# Substitutions in a minibinder against polynucleotide kinase

Target, polynucleotide kinase (possibly a single domain): MKNILVENLNLKLKEGHAVCFDFDGVIHKYSKGWQDGSIYDEYNKEIINLMCFLQKAGIPIFICSTREPMQIISWWNKQGFWCEAVSISNDKTFWNDLNCIGVTNRKLPAQLYIDDRAYNYSEQTMKEIILDLSVKE

Starting binder, 93 residues: GRTITRSIEEGEEEVILTVSITMPAAEASPEVQEENVIEALALLVLLFIEFRDEKGPGFKFKKMKLVVARERDGDNLIISVSAILFLLSPDDN

Predicted starting complex, target first:
């Protein structure tokens, strides 16, 4: 006998709480590192699609970068992605828009930061952090 | 063993992406079921990424709903996670 039980599935991530993506090394491949400040490389398709998945699941998405926000916005909007990118106003302290991607150079609150130069700190990861900081003689 | 299947159903008003994991019901404690839901969700995210890559970066849809279904089929339990993509209507475009 078949029994079917269907339920809403919730992510571990909380709806309405933002996730922040770094630009260089995350969205932008940045394979050659710093060159002349231009956006010179391909974007990571998997990251773009993950941003879409999360936003459409009810999670606001913004980009945080040291780059001038308008540089990223112009680049993003030229790609023809599923939505536009906009600058996050300086008087906003959080990002909760689900219709566009926010861009800022401030580290606004986020439940998760996706960054290629970061650790998820815990007592269990302290040793890994220390090993990465080790000095070569 | 387990059997993992994937499907994409494209309709006029929605696209349904599904990942299903079939396992022996006798081995499906509540803890095992939750582990398989998590694994199926991870595989669903990968399926979504593949689907959007095929459609192109500009592919739009109205909203997404995530659901999980558990179905007993004889001696097996089937755990399915689905993303329902509600498509834009002509008036939305």
């Amino acid at each position: 006998m078949k029994n079917i039980l269907v339920e809403n599935l919730n992510l571990k991530l909380k709806e309405g709480h933002a996730v922040c993506f770094d630009f260089d090394g995350v969205i932008h491949k940045y394979s050659k590192g710093w060159q002349d400040g231009s956006i010179y490389d391909e974007y990571n398709k998997e990251i773009i699609n993950l941003m879409c998945f999360l936003q459409k699941a009810g999670i606001p998405i913004f980009i945080c970068s040291t780059r001038e926000p308008m540089q990223i916005i112009s680049w993003w909007n030229k790609q023809g992605f599923w939505c536009e990118a906009v600058s996050i106003s300086n008087d906003k302290t959080f990002w909760n828009d689900l219709n566009c991607i926010g861009v800022t150079n401030r580290k606004l609150p986020a439940q998760l930061y996706i960054d290629d130069r970061a650790y998820n700190y815990s007592e269990q990861t302290m040793k890994e952090i220390i090993l990465d900081l080790s000095v070569k003689e | 063993g387990r059997t993992i299947t994937r499907s994409i159903e494209e309709g006029e008003e929605e696209v349904i992406l599904t990942v299903s994991i079939t396992m022996p019901a006798a081995e499906a404690s509540p803890e095992v079921q939750e582990e398989n839901v998590i694994e199926a969700l991870a595989l669903l995210v990968l399926l979504f990424i593949e689907f959007r890559d095929e459609k192109g970066p500009g592919f739009k849809f109205k909203k997404m709903k995530l659901v999980v279904a558990r179905e007993r089929d004889g001696d097996n339990l089937i755990i399915s996670v689905s993303a329902i993509l509600f498509l834009l209507s002509p008036d939305d475009n």

The site has two main parts. Target Leu5, Glu7 and Leu9 offer backbone hydrogen bonds to the binder's third strand, while a target helix carrying Lys45, Asn49, Cys52, Phe53 and Lys56 meets the binder's helix and the loop after it. That loop also reaches target Gly80, Phe81 and Trp82.

All structures and binding outcomes here are computed predictions, not measurements. Each variant is compared with the parent sequence, the best binder so far.

## 1. D53K/F61Y

Does D53K/F61Y do anything to binding at all?

Result: Yes, it greatly weakens predicted binding. Binder Asp53 forms a salt bridge with target Lys45, whereas Lys53 finds no steady partner. Binder Tyr61 hydrogen-bonds to the backbone of target Lys56 but loses the phenylalanine's packing there. The charge reversal is a plausible cause, though neither substitution is tested alone.

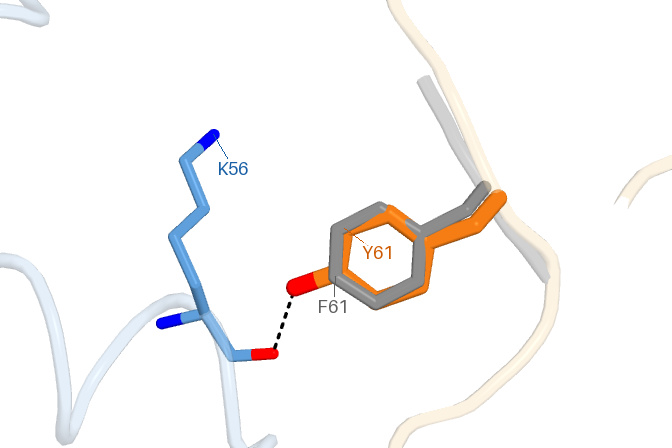
F61Y near target Lys56, with the old binder laid onto the new pose, the old side chain gray, the new one orange and the target blue. These views use one predicted model apiece and draw its polar contacts as dashes; a bond that most other predictions lack is treated as absent in the text.

## 2. P57M

Does P57M hurt binding?

Result: No, it is predicted to help. In the binder's loop, Pro57 touches target Phe81 and shares a backbone hydrogen bond with Trp82. Met57 gives up that bond but adds target Tyr43, Lys45, Ile48 and Asn49. Its longer, flexible side chain probably covers surface that proline cannot reach. P57M is carried forward.

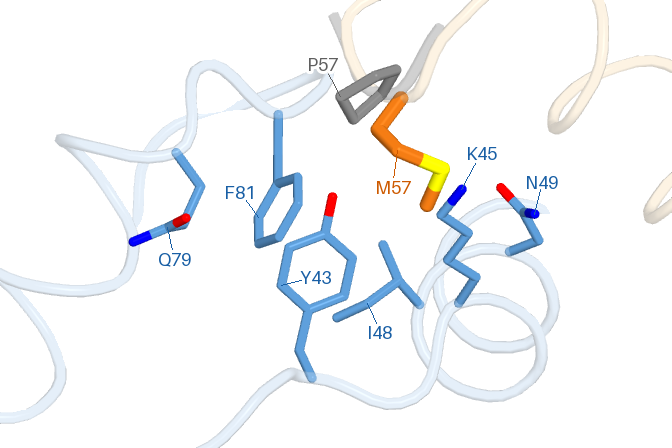
P57M among target Tyr43, Lys45, Ile48, Asn49, Gln79 and Phe81.

## 3. R70H

Does R70H make the binder stick better to the target?

Result: No, predicted binding stays roughly where it was. Binder Arg70 makes a backbone hydrogen bond with target Leu5 and a salt bridge with Glu7. His70 holds neither, while binder Met64 gains a backbone bond with target Lys56. Either the lost contacts matter little or the new bond compensates. The parent sequence stands.

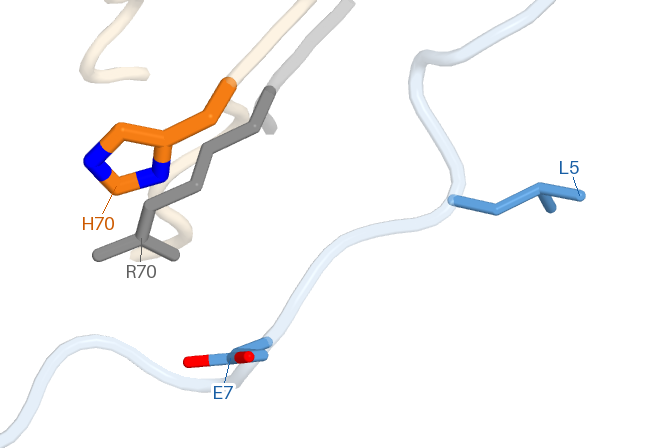
R70H beside target Leu5 and Glu7.

## 4. V37I/R52M

Does V37I/R52M damage the interface?

Result: No, it is expected to benefit binding. Binder Val37 only grazes target Leu9, whereas the larger Ile37 rests against target Lys12, which also gains a salt bridge with binder Glu34. Binder Met52 still touches target Asn49, but loses arginine's hydrogen bond to it and the contact with Cys52. The helix may seat better overall, since binder Ile49 now reaches target Leu50. Both substitutions are carried forward, their separate contributions unknown.

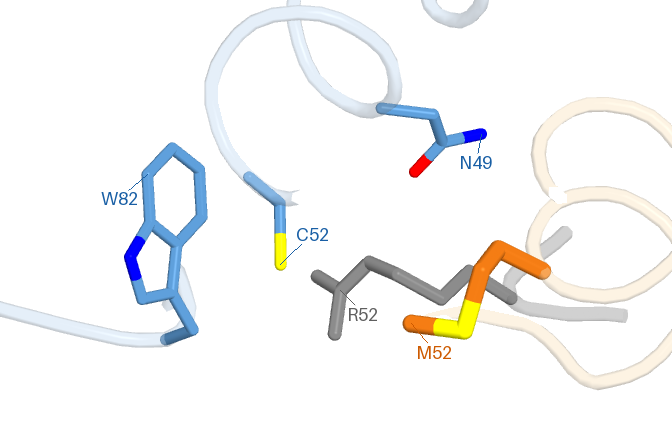
R52M with target Asn49, Cys52 and Trp82.

## 5. R70H

What verdict would you give R70H in the new parent sequence?

Result: Neutral; computed binding is flat. Binder His70 keeps the backbone bond with target Leu5 this time and loses only the salt bridge with Glu7, suggesting that this charge pair adds little. The parent sequence keeps Arg70.

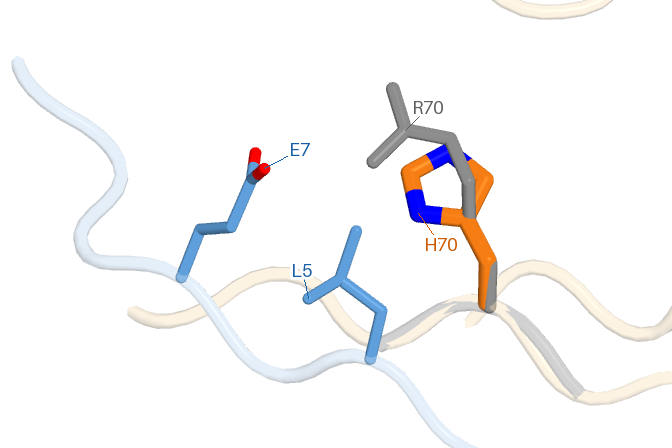
R70H alongside target Leu5 and Glu7.

## 6. L66F/E71N

Does L66F/E71N have any effect on binding?

Result: Yes, it sharply weakens modelled binding. Binder Leu66 lies against target Phe53, and Phe66 additionally touches target Leu11 and Ala57. Binder Asn71 stays on target Ile4 but loses glutamate's salt bridge with Lys2. Added bulk, lost charge or both could be responsible.

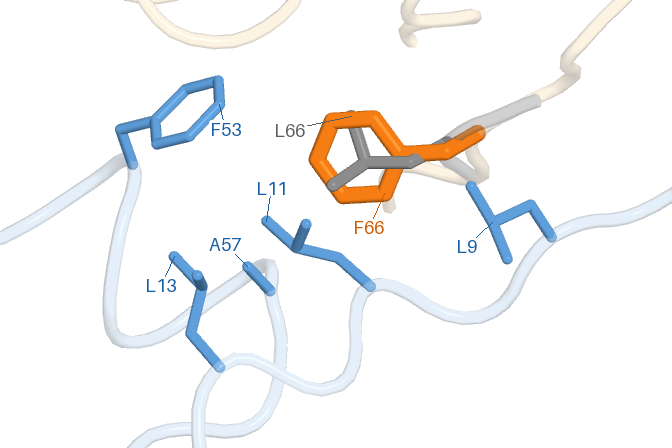
L66F among target Leu9, Leu11, Leu13, Phe53 and Ala57.

## 7. F61H/R72K

Does F61H/R72K hurt binding?

Result: Yes, it is predicted to hurt badly. Binder Phe61 contacts target Cys52 and Lys56, while the smaller, more polar His61 retains only Lys56. Binder position 72 just brushes target Asn3 with either side chain. Lost packing around the binder's loop seems the likelier cause, but the pair does not isolate it.

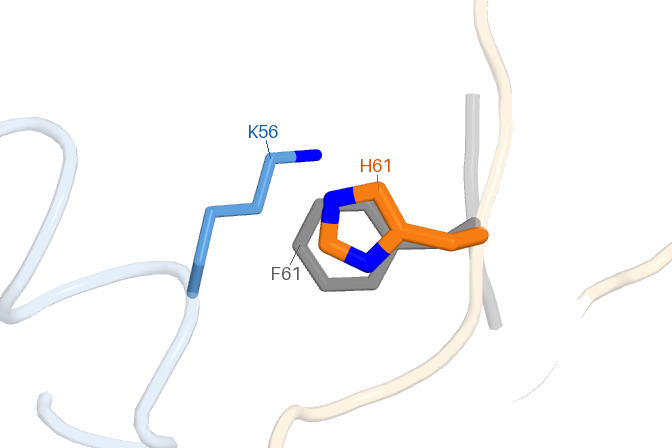
F61H near target Lys56, with the old binder laid onto the new pose.

## 8. F48M/E71R

Does F48M/E71R give the binder a better grip?

Result: No, predicted binding is much worse. In the parent sequence, Phe48 sits against target Cys52 and Phe53, and Glu71 pairs with target Lys2. The variant cannot be placed reliably on the target, so its contacts are unknown. Removing an aromatic ring and putting a positive charge near lysine are both possible costs.

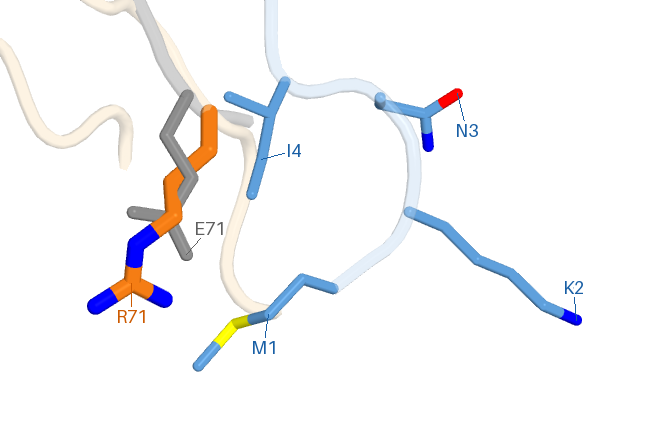
E71R with target Met1, Lys2, Asn3 and Ile4.

## 9. L66F

Can you tell whether L66F alone damages the interface?

Result: Yes, binding is expected to suffer greatly. Binder Phe66 keeps the backbone bond with target Leu9 and the contact with Phe53, and adds packing against Leu9 and Ala57. However, binder Val68 loses its packing against target Glu7. This substitution is costly even without E71N, perhaps because the rigid ring is too bulky for the strand to settle.

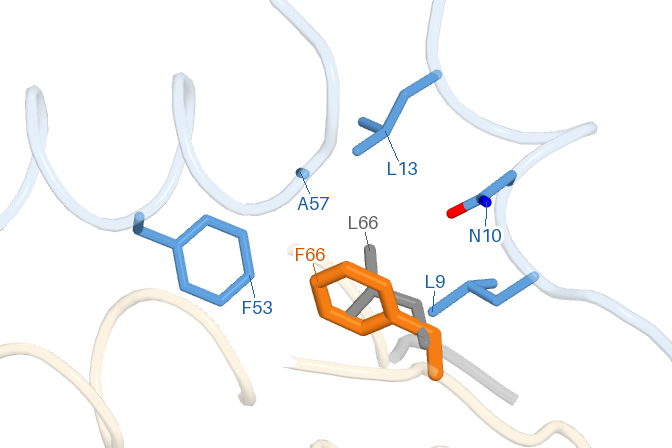
L66F among target Leu9, Asn10, Leu13, Phe53 and Ala57.

## 10. E34S/M64W

What verdict would you give E34S/M64W?

Result: Unfavourable; computed binding falls steeply. Binder Ser34 loses glutamate's salt bridge with target Lys12. Binder Met64 fits against target Phe53, Lys56 and Ala57, whereas Trp64 trades Lys56 for Leu13 and hydrogen-bonds to the Phe53 backbone. Tryptophan may be too large here, although its effect cannot be separated from that of E34S.

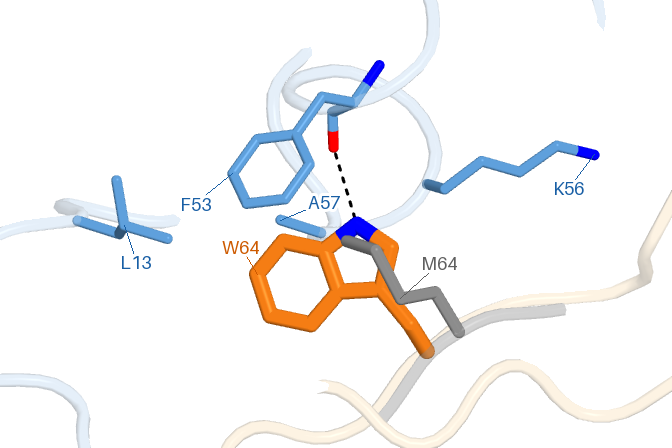
M64W with target Leu13, Phe53, Lys56 and Ala57.

## 11. I49S/M64Q

Does I49S/M64Q change binding at all?

Result: Yes, it weakens predicted binding. Binder Ile49 spans target Glu46, Asn49 and Leu50, but Ser49 reaches only Asn49, to which it hydrogen-bonds. Binder Gln64 keeps methionine's neighbours and adds hydrogen bonds to the target backbone at Phe53 and Lys56. Taken together, these polar bonds apparently fail to repay the loss of nonpolar surface.

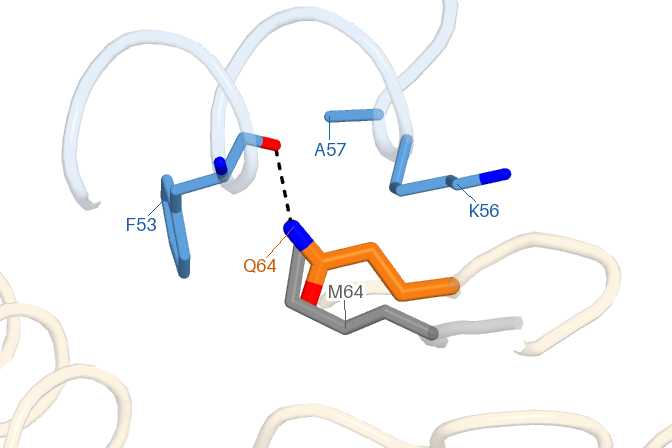
M64Q against target Phe53, Lys56 and Ala57.

## 12. L41E

Does L41E hurt binding?

Result: No, it helps in the prediction. Binder Leu41 touches target Leu13, while Glu41 lies against target Leu9. Binder Leu66 gains target Leu11 and binder Ala69 gains target Val6, although binder Glu34 loses its salt bridge with target Lys12. The strand may settle more closely, but the contacts do not explain why a charged residue is preferred. L41E is carried forward.

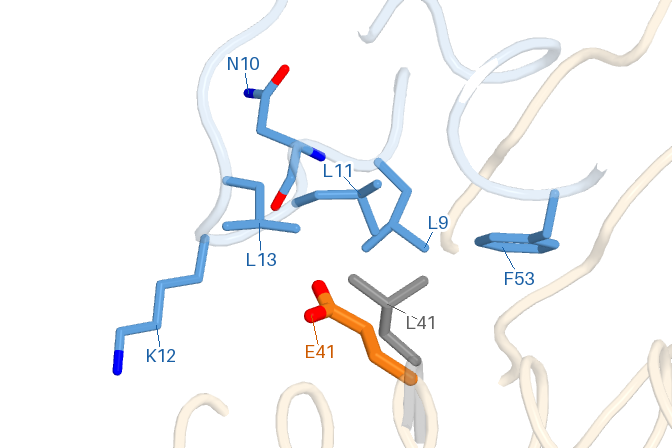
L41E near target Leu9, Asn10, Leu11, Lys12, Leu13 and Phe53.

## 13. M23Y

Does M23Y make the binder stick better?

Result: No, modelled binding is about the same. Neither Met23 nor Tyr23, on the binder's second strand, makes steady contact with the target, which probably explains the tolerance. The parent sequence keeps Met23.

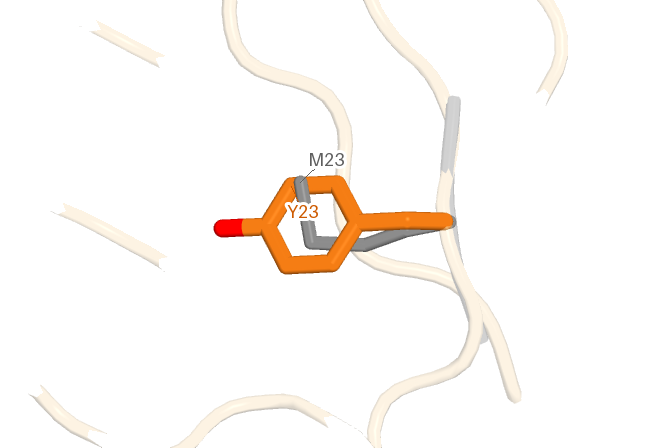
M23Y, with no target residue close enough to be drawn.

## 14. R70H

Does R70H damage the interface now that the binder carries Glu41?

Result: No, binding is expected to hold. Binder His70 again preserves the backbone bond with target Leu5 and drops the salt bridge with Glu7. Water can screen such a charge pair, which may be why it seems dispensable. The parent sequence is unchanged.

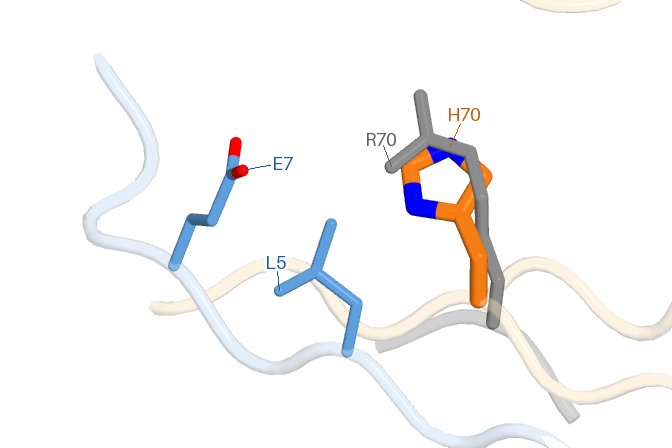
R70H next to target Leu5 and Glu7.

## 15. L66Q

What is your verdict on L66Q?

Result: Unfavourable; predicted binding drops sharply. Binder Gln66 retains the backbone bond with target Leu9 and still touches Leu9 and Phe53, but loses Leu11. Burying a polar amide among these hydrophobic residues is probably costly. Together with L66F, this suggests that the position needs both leucine's shape and its nonpolar character.

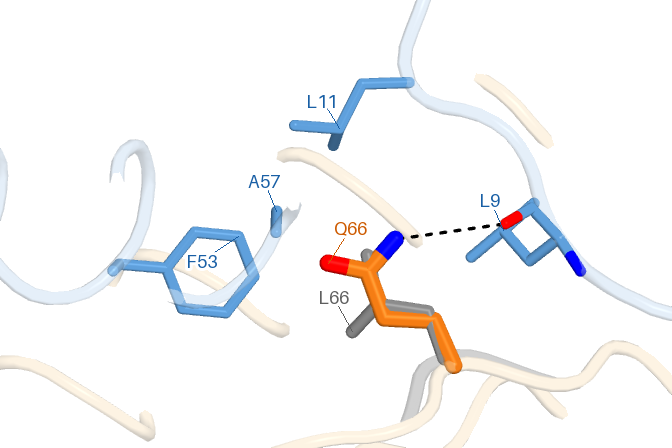
L66Q among target Leu9, Leu11, Phe53 and Ala57.

## 16. K62R

Does K62R do anything to binding?

Result: Not really, it is predicted to be neutral. Binder Lys62 and Arg62 both hydrogen-bond to target Lys56 through their own backbone, so exchanging one long, positive side chain for another probably changes little. The parent sequence keeps Lys62.

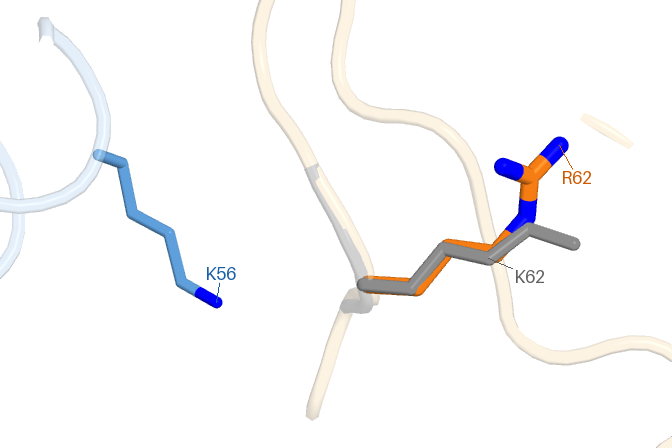
K62R beside target Lys56.

## The final design

The best design carries V37I/L41E/R52M/P57M and is predicted to bind far better than the start, with a confidently modelled interface.

Final binder: GRTITRSIEEGEEEVILTVSITMPAAEASPEVQEENIIEAEALLVLLFIEFMDEKGMGFKFKKMKLVVARERDGDNLIISVSAILFLLSPDDN

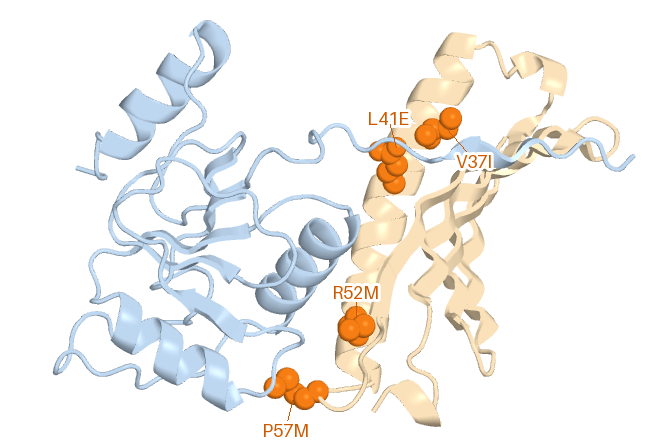
The whole final complex, with the target pale blue, the binder pale orange and the side chains that differ from the start as orange spheres.

## What this target wants

The predictions favor a closely fitted hydrophobic patch around target Phe53 and Leu9, supplied by binder Val45, Phe48, Met64, Leu66, Val68 and Val81. Leu66 has the clearest support, since either a bulkier or a polar replacement is very costly on its own. Alongside the patch, binder positions 66, 68 and 70 pair through their backbones with target Leu9, Glu7 and Leu5.

Binder Ile49, Met52 and Phe61 extend the nonpolar cover along the target helix. Methionine is favored over proline at binder position 57, where it finally rests against target Gln79, Gly80 and Phe81. Glutamate is favored over leucine at binder position 41, for unclear reasons. Binder positions 23, 62 and 70 tolerate the substitutions tried.

Avoid phenylalanine or glutamine at binder position 66. With less certainty, because the evidence comes from pairs, the predictions also favor keeping the binder's phenylalanines at 48 and 61, its medium-sized nonpolar side chains at 49 and 64, and its negative charges at 53 and 71.